Scientist: The target is an acylphosphatase from Arthrobacter: MNSPQSPSGSARDQIRVTARVSGLVQGVGFRYRVMRQALKLGLTGTVINQADGSVAITAEGLPSALDGLMEWVRSPSAPGAVENVEERHSPATGEFNGFDAG

The starting binder is a nanobody: DVQLVESGGGLVQPGGSLRLSCAASGFTISNYIMGWFRQAPGKEREFIGAIRVDLDRLFYAVSVKGRFTISRDNSKNTLYLQMNSLRPEDTAVYYCAADDVSNLDSDDFDYWGQGTLVTVSS

Structure prediction before any mutation:
């Protein structure tokens, strides 16, 4: 009985979203709300204030969960005033144990 | 009826330790994100940290990282906050809170305890 010999399982099926969110997004509760959404969606990663006033999100998990997070970030429900979201996708590394803010 | 009851607060000297407990009833904590918050006099409520219980995934605020540890005991339906290396600025009322993982539309945690006072003073 032959099993697929490529790496398999939920960790292999995961992707990483790397995003930079600009606008009025620091000091408005944005990182706190991203953390709540990420934890509810089962995502791991980080949300980190940047020196230029933007927020960097690195999140790993299932593609559908990441889609949910990024849709929420762009929605009116996100606190502050999001002006732009740059995002890119890559394979997950599995390096995160939870979701952290910085 | 949902209820969260914090206990374990008290007076402690700087550098000391306390362990807070939050007994939950009316729901099972394994289906929730469980969190700790604090509010010092005259200040806004501050998020301390949270655990998604079913996934054992943690988040801590920078202000307490390395000093505070969140844990739980599912069999007792109880959340814990171990506070070490306490400082006068940790003086606050500490609140336990619960956030339903299925409720993505809420503005904040769904259920809140009444709080327990921690005073860090000589």
């Amino acid at each position: 009985m032959n099993s697929p010999q490529s790496p398999s399982g939920s960790a292999r099926d995961q992707i990483r979203v790397t995003a930079r969110v600009s606008g009025l997004v620091q000091g408005v509760g944005f990182r706190y709300r991203v953390m709540r959404q990420a934890l509810k969606l089962g995502l791991t990663g980080t949300v980190i204030n940047q020196a230029d006033g933007s927020v960097a999100i690195t999140a790993e998990g299932l593609p559908s969960a990441l889609d949910g997070l990024m849709e929420w970030v762009r929605s009116p429900s996100a606190p502050g005033a999001v002006e732009n979201v740059e995002e890119r996708h890559s394979p997950a590394t599995g390096e995160f144990n939870g979701f952290d803010a910085g | 009826d949902v209820q969260l009851v914090e206990s374990g607060g008290g007076l402690v000297q700087p550098g000391g330790s306390l362990r807070l407990s939050c007994a939950a009833s009316g729901f099972t904590i394994s289906n929730y994100i469980m969190g700790w918050f604090r509010q010092a006099p005259g200040k806004e409520r501050e998020f301390i940290g949270a655990i998604r219980v079913d996934l054992d995934r943690l988040f801590y605020a920078v202000s307490v990282k390395g000093r505070f540890t969140i844990s739980r005991d599912n069999s007792k339906n109880t959340l814990y906050l171990q506070m070490n290396s306490l400082r006068p600025e940790d003086t606050a009322v500490y609140y336990c809170a619960a956030d339903d993982v299925s409720n993505l539309d809420s503005d904040d945690f769904d259920y809140w305890g009444q709080g327990t006072l921690v005073t860090v003073s000589s």

Where does it sit on the target?

Colleague: Mainly along the target helix bearing Y32, M35, R36, L39 and K40, reaching to G42, T44 and the strand around F99. Numbering is sequential along each chain, not by an antibody scheme. All structures and outcomes here are computed, not measured.

Scientist: The first step is D99Y. The binder's D99, in CDR3, forms salt bridges with target R36 and K40. Suppose tyrosine were there. Would the binder be poorer?

Colleague: Yes, it is predicted to be far poorer, with no reliable pose. Tyrosine removes the negative charge that pairs with two positive side chains, which probably accounts for the loss.

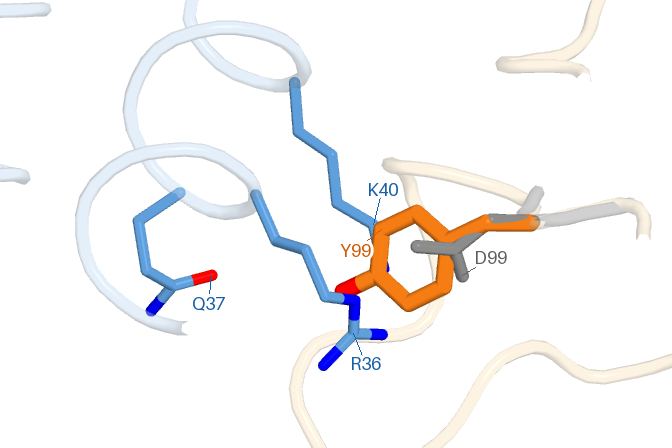
D99Y near target R36, Q37 and K40, with the old side chain gray, the new one orange and target residues blue. In every panel, a dashed line is a polar contact in that particular model; the text follows the consensus of the predictions, so the two can differ.

Scientist: In CDR2, R52 hydrogen-bonds to the backbone of target L39 and K40. Would you expect R52F to destabilise the complex?

Colleague: Yes, the modelled complex is likely destabilised. The pose shifts, and F52 lies against target Y32, M35, R36 and L39. Binder I33 moves from target L39 and K40 to R36, and framework contacts rearrange. The new packing apparently cannot replace arginine's hydrogen bonds at the helix end.

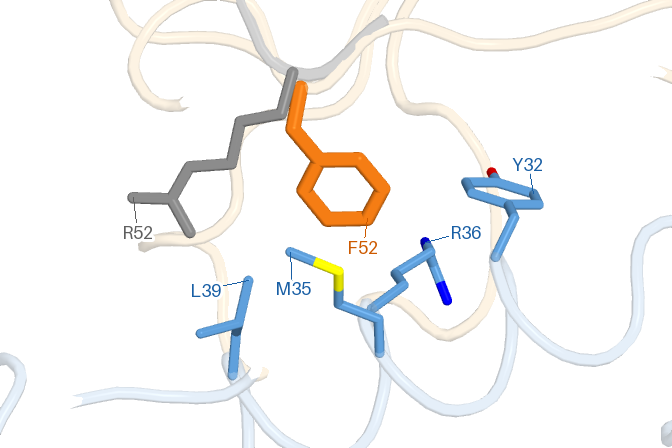
R52F with target Y32, M35, R36 and L39.

Scientist: F109 in CDR3 rests against target Y32 and R36. True or false: relative to the working design, F109W would favor binding.

Colleague: False; predicted binding is about the same, so F109 stays. Tryptophan keeps the R36 contact and hydrogen-bonds to Y32, while binder D108 loses its own bond to that tyrosine. The gain and loss may cancel.

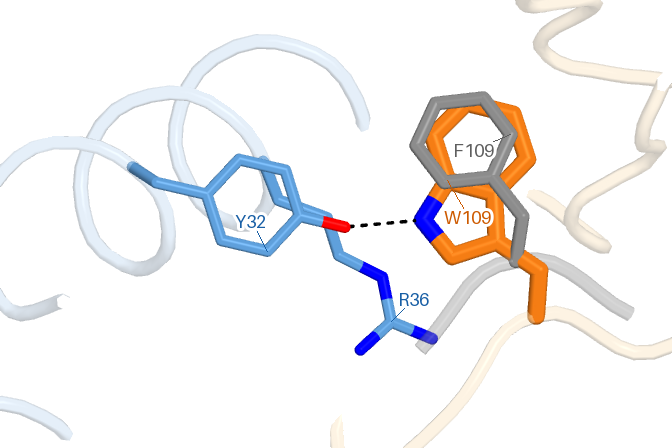
F109W with target Y32 and R36.

Scientist: I33 in CDR1 sits against target L39 and K40. What would you expect I33S to do to binding strength, if anything?

Colleague: Weaken it greatly, according to the prediction, which finds no dependable placement for the binder. Serine is probably too small and polar to cover the leucine and the lysine's hydrocarbon stem.

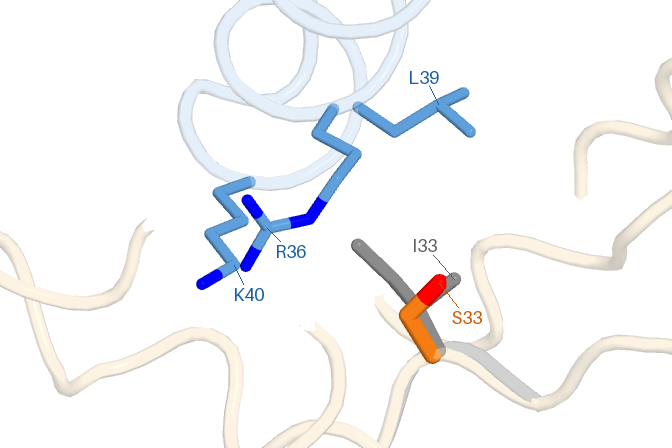
I33S with target R36, L39 and K40.

Scientist: I33T puts threonine in place of that same isoleucine beside target L39 and K40. Does this variant lose affinity?

Colleague: Yes, much of the predicted affinity is lost, and the pose is again uncertain. Threonine branches like isoleucine but is shorter and carries a hydroxyl, so branching alone seems insufficient.

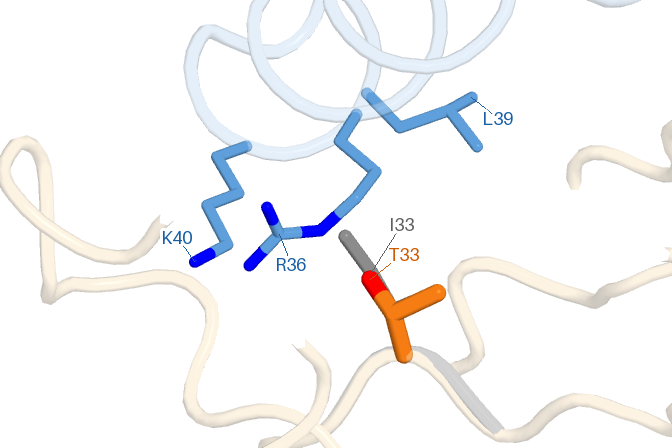
I33T with target R36, L39 and K40.

Scientist: L104 in CDR3 leans on target K40. Tell me whether L104W binds better or worse than the working design.

Colleague: Worse, as modelled. Tryptophan touches more of the target, spanning Q37, K40 and L41, but binder D100 loses its backbone hydrogen bond to K40. The bulky ring may disturb the neighbouring part of the loop.

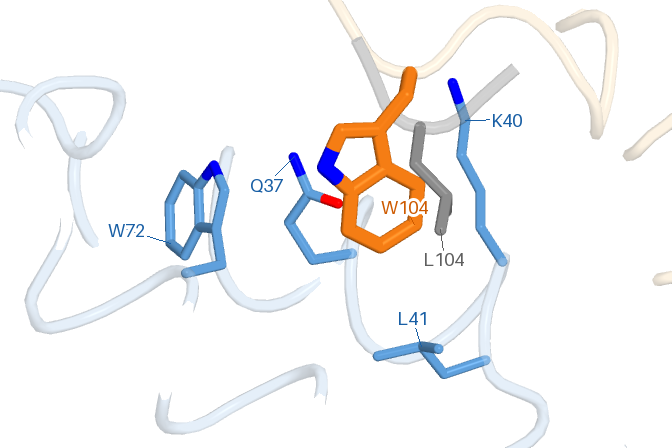
L104W with target Q37, K40, L41 and W72.

Scientist: Suppose the binder carried D100Y, changing the CDR3 residue that makes that backbone bond to target K40. Would it be poorer?

Colleague: Yes, poorer binding is predicted. The hydrogen bond disappears, and tyrosine only grazes K40. Aspartate may help shape the loop, or its charge may suit this positive face of the target.

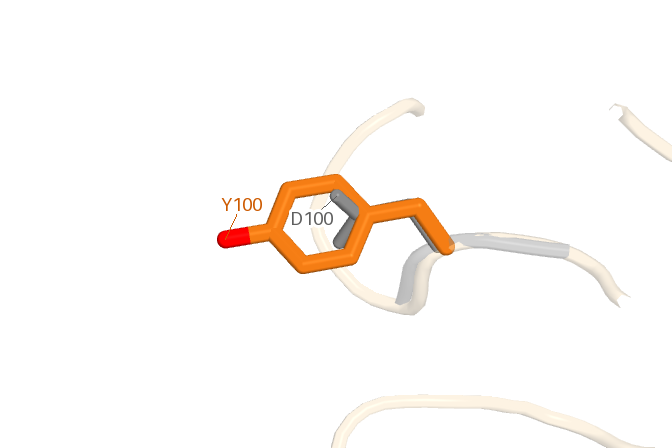
D100Y in the binder, with no target residue close enough to be drawn.

Scientist: Next door, binder V101 makes only glancing contact with target K40. Would you expect V101S to destabilise the complex?

Colleague: Yes, the computed complex is likely less stable. Serine brushes K40 just as lightly, so the contacts don't explain this result.

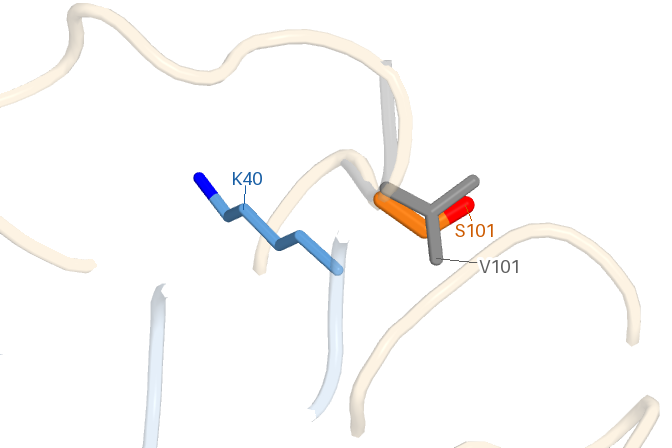
V101S with target K40.

Scientist: F59 in CDR2 lies across the target's M35, F99, D100 and A101. True or false: F59R would favor binding.

Colleague: False; it is predicted to disfavor binding strongly, and no trustworthy pose emerges. Despite the target's aspartate, this patch is largely nonpolar and probably suits an aromatic ring better than a flexible, charged chain.

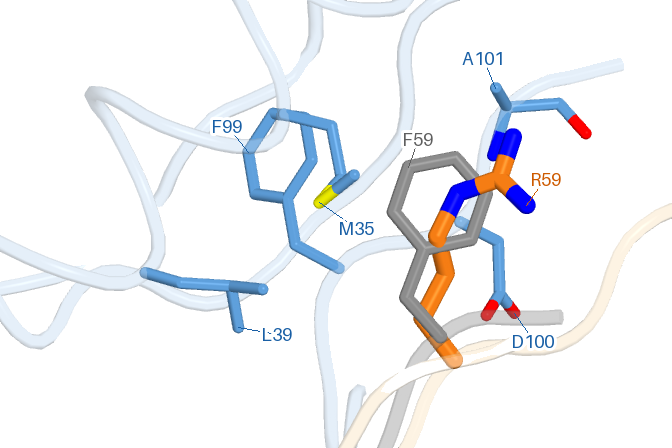
F59R with target M35, L39, F99, D100 and A101.

Scientist: Back at binder I33, which contacts target L39 and K40, what should I33Y do to binding strength?

Colleague: It is expected to weaken it sharply, leaving no convincing pose. Tyrosine may be too bulky here. Taken with serine and threonine, that suggests a need for a medium-sized, nonpolar side chain.

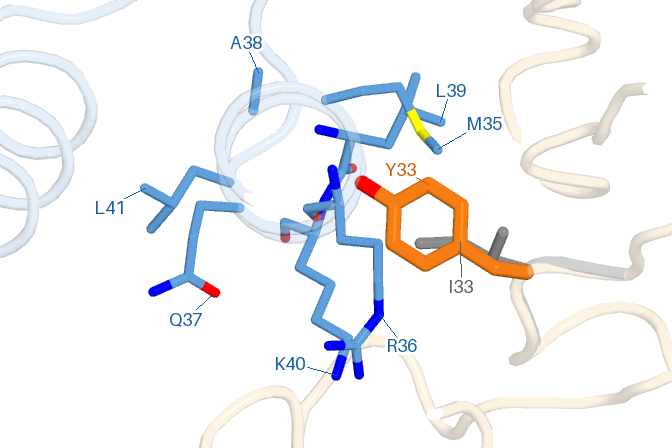
I33Y with target residues M35 through L41.

Scientist: D108 in CDR3 hydrogen-bonds to target Y32 and has a backbone hydrogen bond with R36. Does the D108S variant lose affinity?

Colleague: Yes, predicted affinity falls steeply, and the binder's position becomes unclear. Serine may be too short to reach Y32, and it removes a negative charge near the target's arginines.

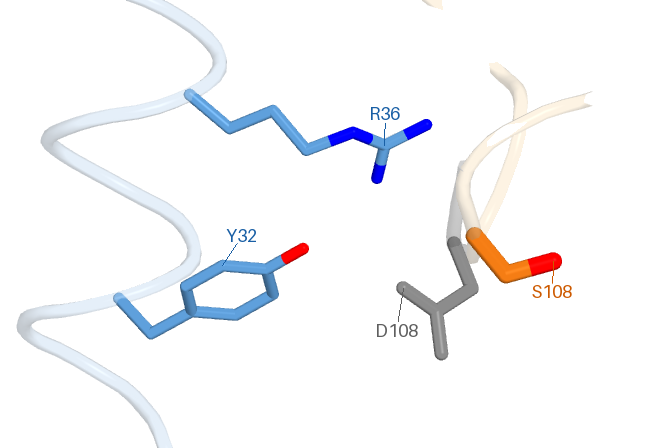
D108S with target Y32 and R36.

Scientist: R57 in CDR2 hydrogen-bonds to the backbone of target G42 and rests on T44. Does R57I leave binding better or worse?

Colleague: Far better, by prediction, and this becomes the working design. Isoleucine gives up the hydrogen bond but nestles among target L39, G42, T44 and G98. A compact nonpolar side chain probably fits this surface more closely, without the cost of immobilising a long, charged one.

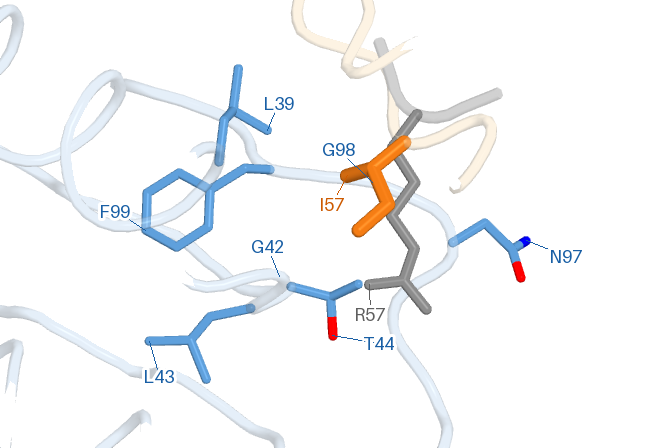
R57I with target L39, G42, T44, G98 and their neighbours.

Scientist: With R57I in place, S106 in CDR3 has backbone hydrogen bonds with target R33 and R36, plus further hydrogen bonds to R36 and K40. Suppose S106F were added. Would the binder be poorer?

Colleague: Yes, much poorer in the prediction. Phenylalanine lies against target Q37 and K40, and binder L55 gains contact with target G42, but of those hydrogen bonds only the backbone one to R36 survives. The small hydroxyl side chain seems to support a polar network that packing cannot replace.

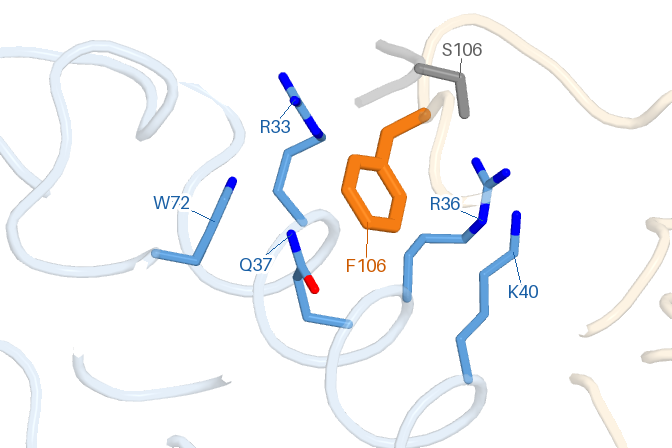
S106F with target R33, R36, Q37, K40 and W72.

Scientist: Binder D99 still pairs with target R36 and K40. Would you expect D99T to destabilise the complex?

Colleague: Yes, severe destabilisation is predicted, with no well-defined pose. Threonine is close to aspartate in size, yet fares badly as tyrosine does, which points to the missing charge.

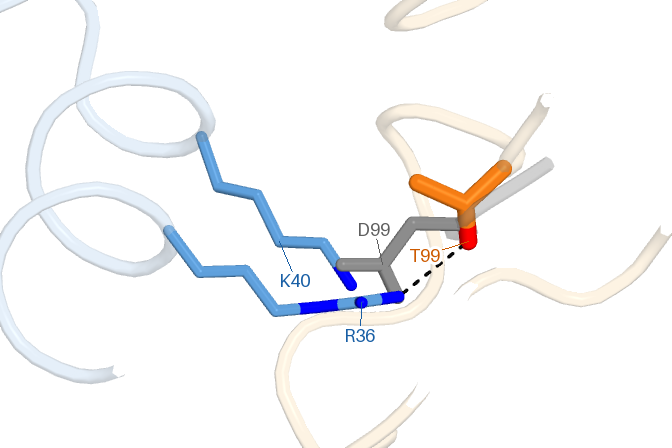
D99T with target R36 and K40.

Scientist: Binder F59 still covers the target's M35, F99, D100 and A101. True or false: relative to the working design, F59Y would favor binding.

Colleague: True; predicted binding improves, and the change is kept alongside R57I. Tyrosine stays against target M35, F99 and D100, though no longer A101. Unlike arginine it preserves the ring, which probably maintains the fit, but the contacts don't show why it beats phenylalanine.

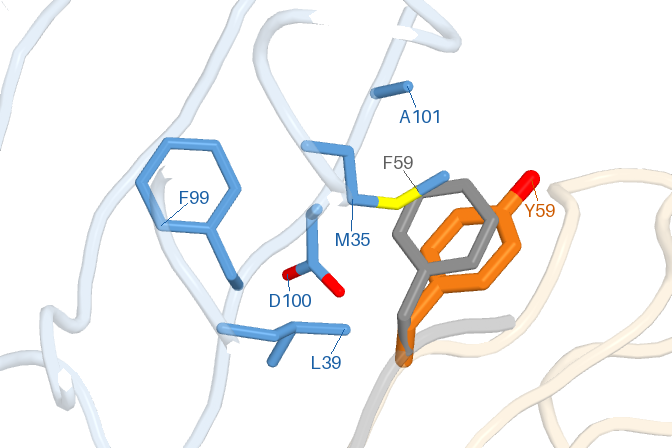
F59Y with target M35, L39, F99, D100 and A101.

Scientist: In this working design, R52 still bonds to the backbone of target L39 and K40. What would you expect R52F to do now?

Colleague: Weaken predicted binding greatly, this time without a credible alternative pose. Phenylalanine's side chain cannot donate hydrogen bonds to backbone carbonyls, a likely reason it loses in both backgrounds.

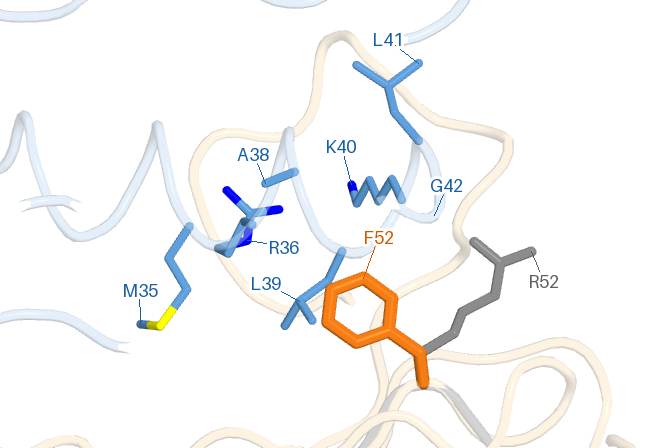
R52F with target L39, K40 and surrounding residues.

Scientist: Which design is best overall?

Colleague: R57I/F59Y, which has a confidently modelled interface and is predicted to bind far better than the start. Its sequence is: DVQLVESGGGLVQPGGSLRLSCAASGFTISNYIMGWFRQAPGKEREFIGAIRVDLDILYYAVSVKGRFTISRDNSKNTLYLQMNSLRPEDTAVYYCAADDVSNLDSDDFDYWGQGTLVTVSS

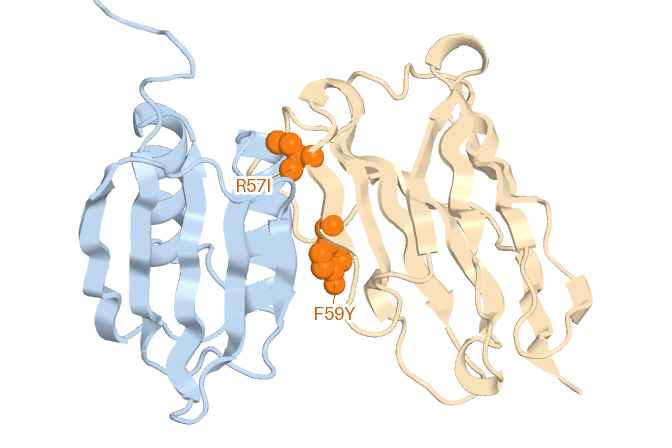
The whole final complex, with the target pale blue, the binder pale orange and the R57I/F59Y side chains as orange spheres.

Scientist: So what does this target want from a binder?

Colleague: Facing target Y32, R36 and K40, the predictions favor a polar CDR3, with negative charge at binder 99, aspartate at 108 and a small hydrogen-bonding serine at 106. Aromatic binder residues F37, F47 and F109 surround target Y32, and tryptophan serves about equally at 109.

Around target L39 and the adjoining loop and strands, they favor nonpolar isoleucine at binder 33 and 57, and an aromatic ring at 59, preferably tyrosine. Binder L58 pairs with target F99 backbone to backbone. The two CDR2 arginines differ: both start out bonded to the target's backbone, yet R52 is best kept, while position 57 gains from trading its bond for packing.

The predictions argue against neutralising the binder's aspartates at 99, 100 and 108, putting small polar residues or tyrosine at 33, serine at 101 or arginine at 59, and adding large rings at 52, 104 or 106. In those last cases, extra packing comes at the expense of hydrogen bonds to the target's helix.